Scientist: The target is alpha-amylase from Saccharothrix: MRRAHLALLIGVLALAACGGETPSSDADTPPPTTAQATVTGVVTDSAGLPVSDALVQPRSLDTPPHPVPELAVLSDQQGRYTWHLTPGRYEFTATKDNRTGPPVEAAAEAGRTDELDLRLP

The starting nanobody, numbered sequentially along its chain, is: QVQLVESGGGLVQPGGSLRLSCAASGFDFDGHFMNWVRQPPGKGLEWVSDIIVQIGDTTYVDSVEGRFTIIRDNDKKMVYLQMTSLKTEDTAVYYCAKDGFRGSLDRLDHEGQGTQVTVSS

This is the structural model for those sequences.
């Protein structure tokens, strides 16, 4: 169990993701050197403004489905969220205040940080 | 490990009120969201409500919105379900459950024995 809200990013100076990345903060358990996928992005409302405290949940689209860590991953004050997942195909959904955004599909690729923006109506 | 203990059920007349309690232990309470689900007599489970423990954001199934309120107490690691305007169709065993996919029974495990709510004249 990772510290979901104490660990803002898994990105302890990640080596597998290539040397151009600059993690903004990392005080948690360093990620293993094995391949892991990172999906990050911004949750915005219908006016295009960032939405904080939105719950972002992936669902595996693979067969059999990959397990998803049991964490309440929330967007921050700039609307940004970060998920660390087993590589695979996922759909991501944002929810807040009984509102549910449309799911968005993404491939979570090993050793990469993929950008995926989400909408909340 | 994870333990969820439900209490507070009972027999009540239509229009009445009850408050259910869920005592949680064995995990980092703040990093998760908590659910109430129910099993009416002779039927399968139904998702009722959830709350993101850290921030207090809530969702409800349509049939209870406006009548039920999910509440958390992070210091005591408790989740409550305040039920008002009870109807005979609310009769069920109520369980609390950790995480899952918000608003559904997907990936949801309940571990307690539940607490019986009976709404009858």
């Amino acid at each position: 169990m990772r510290r979901a809200h104490l660990a803002l990013l898994i990105g302890v100076l990640a080596l597998a993701a290539c040397g151009g990345e600059t993690p903004s903060s990392d005080a948690d358990t360093p990620p293993p050197t094995t391949a892991q996928a990172t999906v990050t992005g911004v949750v915005t409302d219908s006016a295009g403004l960032p939405v904080s405290d939105a719950l972002v949940q992936p669902r595996s689209l693979d067969t059999p489905p990959h397990p998803v860590p049991e964490l309440a991953v929330l967007s921050d004050q700039q609307g940004r969220y970060t998920w660390h997942l087993t590589p695979g195909r996922y759909e991501f959904t944002a929810t807040k205040d009984n509102r549910t955004g449309p799911p968005v599909e993404a491939a979570a690729e090993a050793g990469r940080t993929d950008e995926l923006d989400l909408r909340l109506p | 490990q994870v333990q969820l203990v439900e209490s507070g059920g009972g027999l009540v007349q239509p229009g009445g009120s009850l408050r259910l309690s869920c005592a949680a232990s064995g995990f980092d309470f703040d990093g998760h969201f908590m659910n109430w689900v129910r099993q009416p007599p002779g039927k399968g489970l139904e998702w009722v409500s959830d709350i993101i423990v850290q921030i207090g954001d809530t969702t409800y199934v349509d049939s209870v919105e406006g009548r039920f309120t999910i509440i958390r107490d992070n210091d005591k690691k408790m989740v409550y379900l305040q039920m008002t305007s009870l109807k005979t169709e609310d009769t069920a065993v109520y369980y609390c459950a950790k995480d899952g996919f918000r608003g559904s029974l997907d990936r949801l495990d309940h571990e307690g024995q539940g607490t019986q709510v009976t709404v009858s004249s």

Every structure and every verdict on binding here comes from computation, not experiment.

How does the mutant with H32A, V53M and D57K fare?

Colleague: It is strongly disfavored by the calculation, and no reliable binding arrangement emerges. In the parent, binder His32 only grazes the target and Val53 makes no lasting contact. Binder Asp57, in CDR2, lies against target Lys96 and hydrogen-bonds to the backbone of target Asp97. A lysine there might be repelled by Lys96, but the three mutations cannot be judged separately.

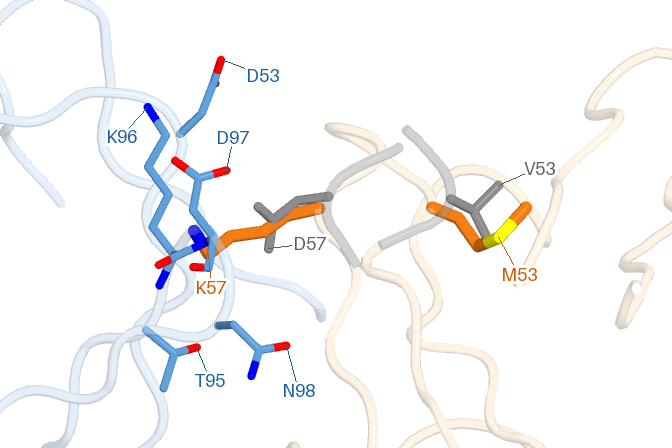
D57K and V53M are overlaid on the parent's pose near target Lys96 and Asp97, with old side chains gray, new ones orange and target residues blue. Each close-up shows one of several predicted models, with close polar atoms joined by dashes; some don't hold up in repeat predictions, and the text doesn't count them.

Scientist: What about F33N, in CDR1?

Colleague: That mutant is far inferior by the score. Binder Phe33 rests on target Leu55 and Gln57, both in a strand, and with asparagine the complex is no longer placed with confidence. A small polar amide probably cannot replace the broad nonpolar face of the ring.

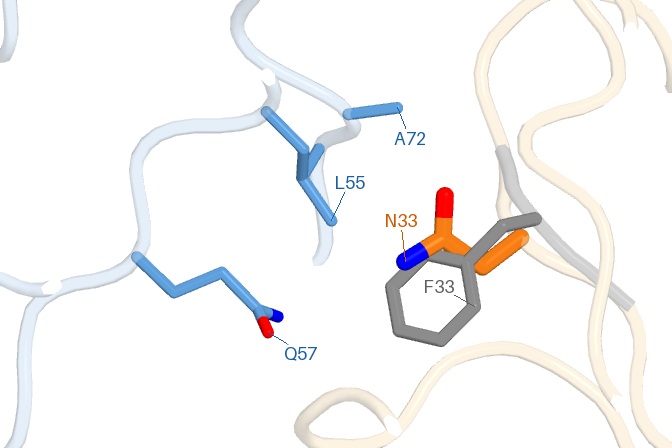
F33N is overlaid on the parent's pose beside target Leu55, Gln57 and Ala72.

Scientist: And G100A, in CDR3?

Colleague: The calculation heavily disfavors it. The backbone of binder Gly100 hydrogen-bonds to target Gln57, whereas the alanine mutant has no dependable docking. Glycine can adopt backbone angles that strain other residues, so even a methyl group may disturb the loop shape behind that bond.

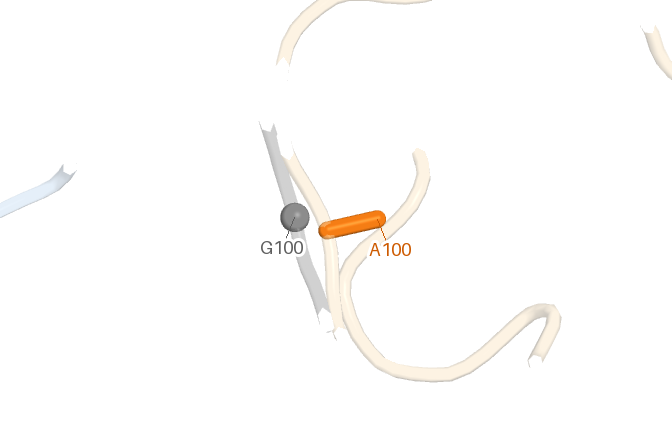
G100A is shown with no target residue close enough to draw.

Scientist: What does D57S do?

Colleague: It is inferior by the score. Serine only brushes target Asp97, giving up the aspartate's backbone hydrogen bond there and its contact with target Lys96. Elsewhere, binder His32 gains a hydrogen bond to the backbone of target Glu70, but binder Tyr60 loses its bond to target Asn98. Binder Arg102 and Arg107 also stop packing against target Thr95 and Val68, respectively, so the effect seems to spread across the interface.

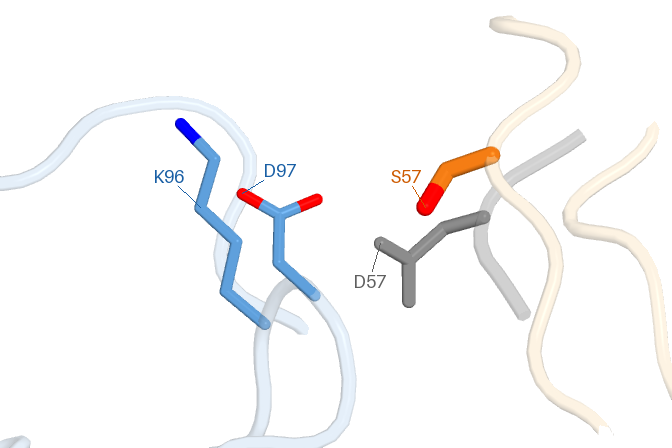
D57S is shown with target Lys96 and Asp97.

Scientist: How does I55H, also in CDR2, come out?

Colleague: It is strongly disfavored. Binder Ile55 sits against target Asp53 and Leu74. Histidine keeps those contacts and adds a hydrogen bond to Asp53, but the nanobody shifts on the target. Accommodating the ring may cost more than the new bond returns.

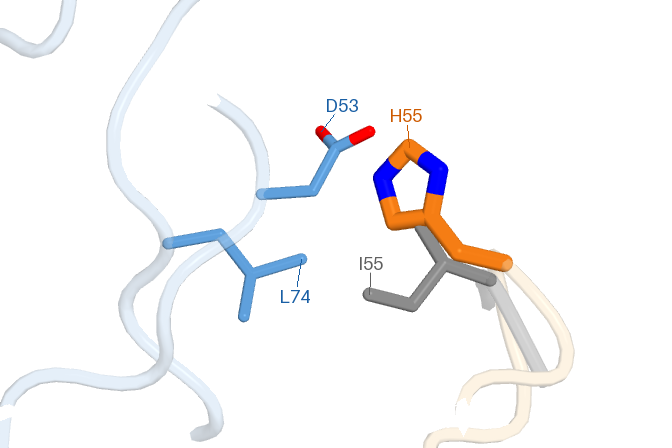
I55H is shown with target Asp53 and Leu74.

Scientist: Suppose H32P, I52Q and F101L come together?

Colleague: The result is far inferior, with no trustworthy model of the complex. In the parent, binder Ile52 touches target Leu55 and Leu74, while binder Phe101 lies along target Gln57 and Arg59. Glutamine brings polarity to a hydrophobic patch, leucine removes an aromatic face, and proline constrains the CDR1 backbone. Any of these could contribute.

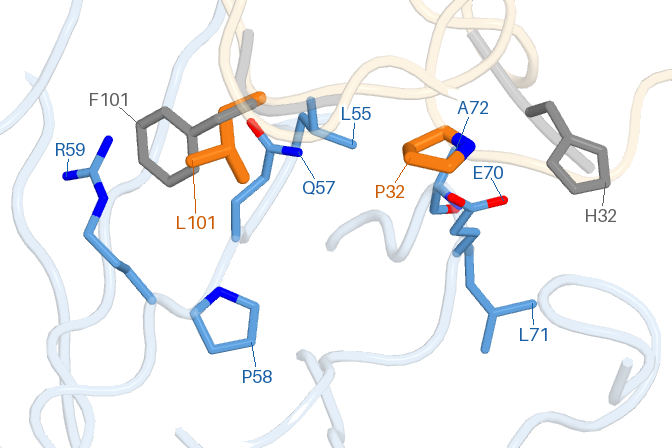
F101L and H32P are overlaid on the parent's pose, with target residues including Gln57, Arg59, Glu70 and Ala72.

Scientist: What is the verdict on I55T?

Colleague: The calculation favors it, and it becomes the parent sequence. Threonine stays against target Asp53 but lets go of target Leu74, and the backbone bond from binder Tyr60 to target Asn98 disappears. Those losses do not explain the gain. Possibly a small polar side chain, still branched like isoleucine, is a more suitable neighbor for the charged aspartate.

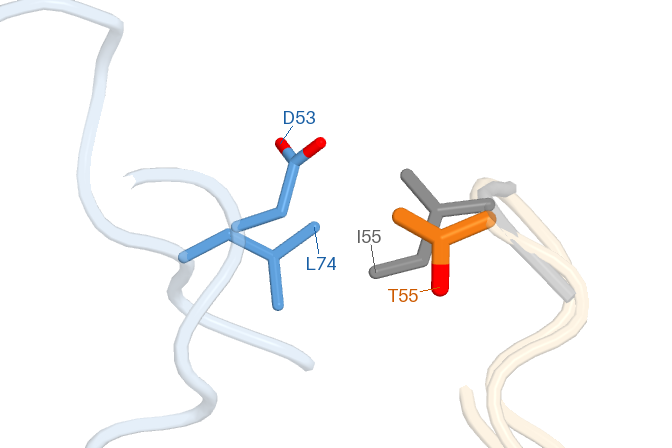
I55T is shown beside target Asp53 and Leu74.

Scientist: On that parent, what happens with D109H, late in CDR3?

Colleague: The score is essentially unchanged, so the mutation is not kept. Binder Asp109 sits near the like charge of target Glu70, and histidine makes only glancing contact with that residue. Removing a repulsion might be expected to help, but this one appears to matter little.

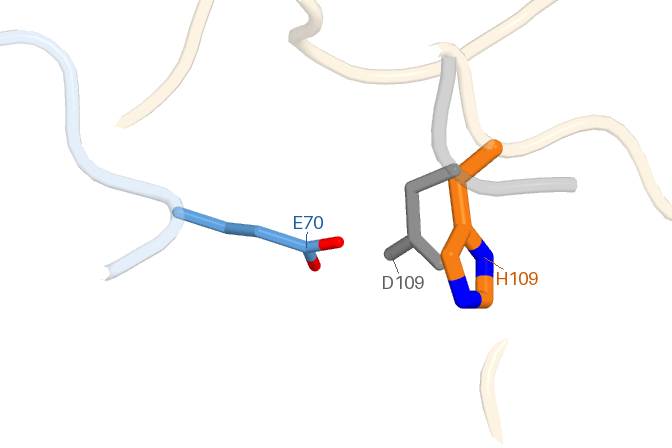
D109H is shown with target Glu70.

Scientist: And G100F?

Colleague: It is far inferior by the score. The nanobody has no convincing placement, so the backbone bond from its Gly100 to target Gln57 can no longer be assigned. With both a small and a large side chain disfavored, the likely requirement is glycine's backbone freedom.

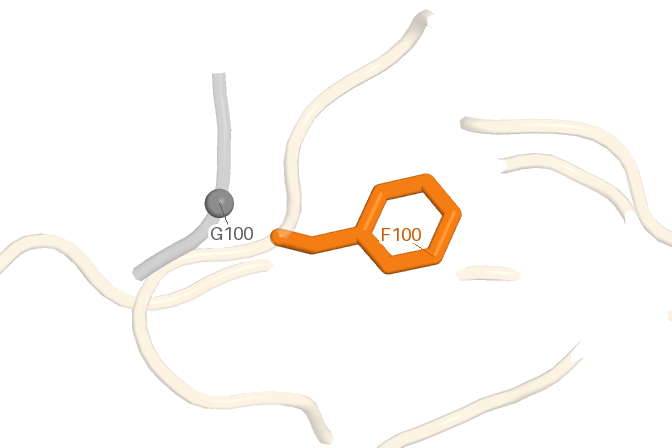
G100F is overlaid on the parent's pose, with no target residue near enough to draw.

Scientist: How does I52V, in CDR2, compare?

Colleague: It is superior by the score and is carried into the parent sequence. Binder Ile52 reaches both target Leu55 and Leu74, while valine, one carbon smaller, touches only Leu74. The position stays hydrophobic and may fit more comfortably, though the contacts alone do not show why it gains.

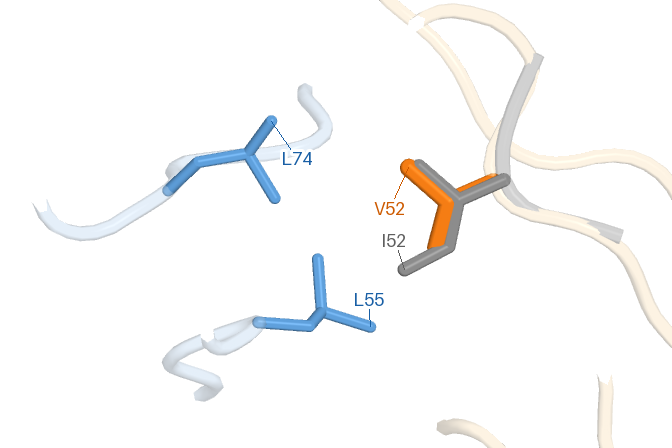
I52V is shown with target Leu55 and Leu74.

Scientist: What about G31L, Q54R and D106E, one in each CDR?

Colleague: The combination is favored, and all three join the parent sequence. Each position keeps its partner. Binder Leu31 retains the backbone-to-backbone hydrogen bond with target Ala72, binder Arg54 leans on target Leu74 as glutamine does, and binder Glu106 preserves the salt bridge with target Arg59. Leucine may stiffen its loop, or glutamate's extra reach may ease the salt bridge, but no single mutation can take the credit.

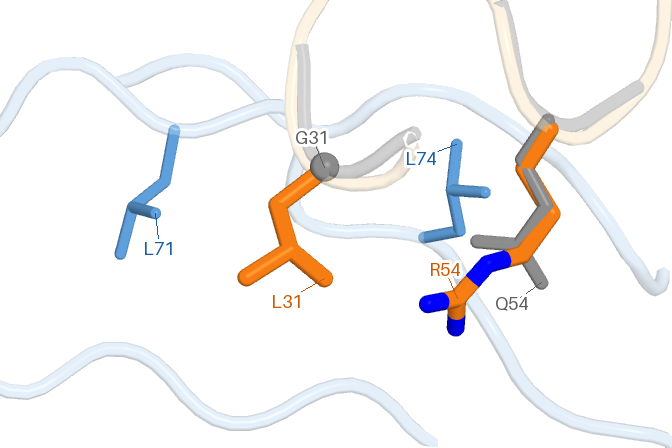
G31L and Q54R are shown with target Leu71 and Leu74.

Scientist: From there, how does the mutant with L31Y, D57T and D99E do?

Colleague: It is heavily disfavored, and its docking becomes uncertain. Tyrosine adds bulk where the binder's backbone pairs with target Ala72, and threonine removes the negative charge next to target Lys96. Binder Asp99 already presses against target Glu70, so a longer acid could increase that repulsion. Which of these matters most is unresolved.

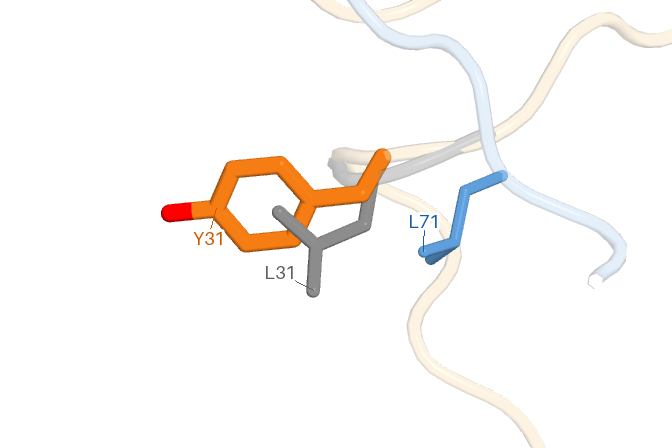
L31Y is overlaid on the parent's pose near target Leu71.

Scientist: What does D57S do in the current parent sequence?

Colleague: It is again inferior by the score. This time serine hydrogen-bonds to both the backbone and the side chain of target Asp97, and binder Thr59 gains contact with target Asp97 and Asn98. Yet the contact with target Lys96 is lost in both serine mutants. That suggests an acid beside this lysine is worth more than the added bonds, despite the like charge of Asp97 nearby.

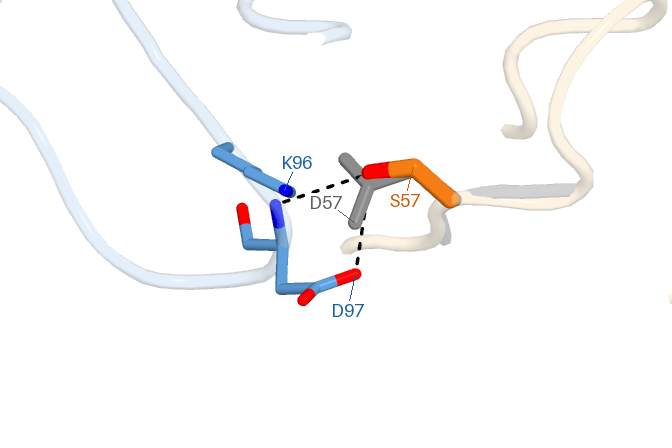
D57S is shown in the updated sequence with target Lys96 and Asp97.

Scientist: And T55I with D57E and R102N?

Colleague: The calculation strongly disfavors them and settles on no credible complex. T55I reverses a favored mutation, and D57E lengthens the acid beside target Lys96. R102N shortens a well-connected CDR3 residue: binder Arg102 lies across target Leu55 and Thr95, hydrogen-bonds to Thr95, and bonds through its backbone to target Gln57. Asparagine probably cannot span that surface, though this mutant does not isolate its effect.

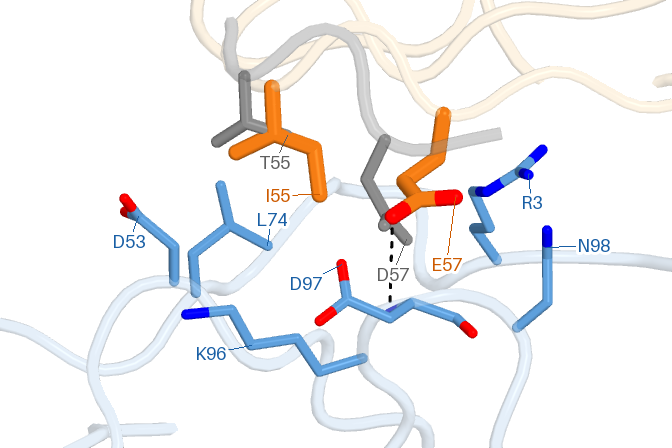
D57E and T55I are shown with target residues including Asp53, Leu74, Lys96 and Asp97.

Scientist: What about R102K alone?

Colleague: It is far inferior, and the binding arrangement is again in doubt. Lysine keeps the positive charge, so charge alone seems insufficient. Arginine's flat guanidinium group and greater reach are probably what let it cover target Leu55 while bonding to target Thr95.

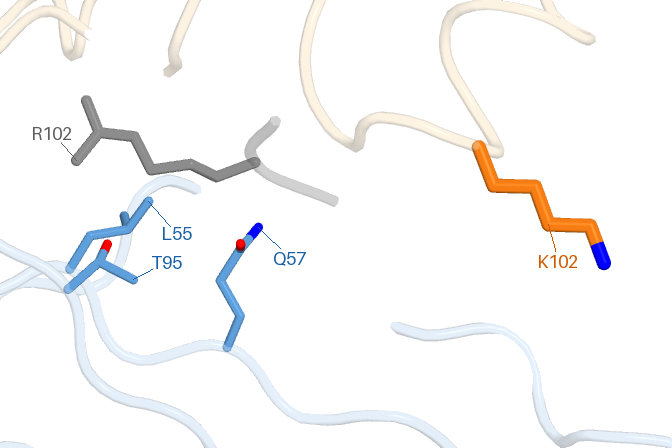
R102K is overlaid on the parent's pose beside target Leu55, Gln57 and Thr95.

Scientist: Which design stands highest overall?

Colleague: The one carrying G31L, I52V, Q54R, I55T and D106E. It is far superior to the starting nanobody by the score, and its interface is predicted with confidence. Its sequence is: QVQLVESGGGLVQPGGSLRLSCAASGFDFDLHFMNWVRQPPGKGLEWVSDIVVRTGDTTYVDSVEGRFTIIRDNDKKMVYLQMTSLKTEDTAVYYCAKDGFRGSLERLDHEGQGTQVTVSS

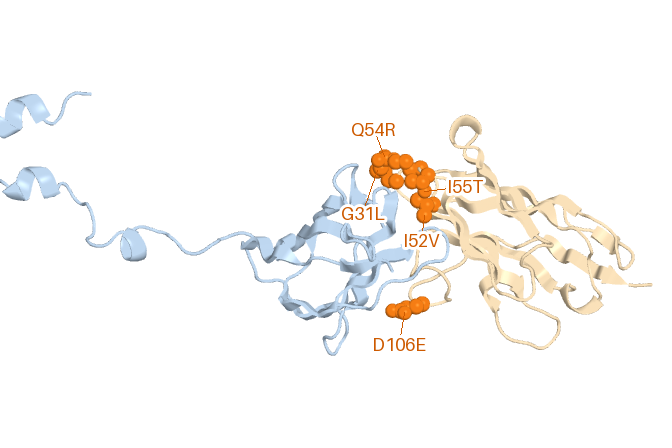
The final complex shows the target in pale blue and the binder in pale orange, with side chains that differ from the start as orange spheres.

Scientist: So what does this target want from a binder?

Colleague: The predictions favor covering the target strand that carries Leu55, Gln57 and Arg59. On the binder, that calls for aromatic Phe33, flexible Gly100 and specifically arginine at 102, since single replacements at each are strongly disfavored. Binder Phe101 covers the same strand, though its role is never isolated.

Around that core, the favored designs match charges: binder Asp57 beside target Lys96, binder Lys98 with target Glu70, and an acid at binder position 106 with target Arg59. They also keep the backbone pairing between binder position 31 and target Ala72. In CDR2, compact side chains are preferred, with hydrophobic Val52 against target Leu74 and polar Thr55 against target Asp53.

For predicted binding, avoid adding a side chain at binder position 100, or placing asparagine at 33, histidine at 55, serine at 57 or lysine at 102. An extra modelled hydrogen bond is no assurance of a gain when the nanobody shifts or a charged contact is lost.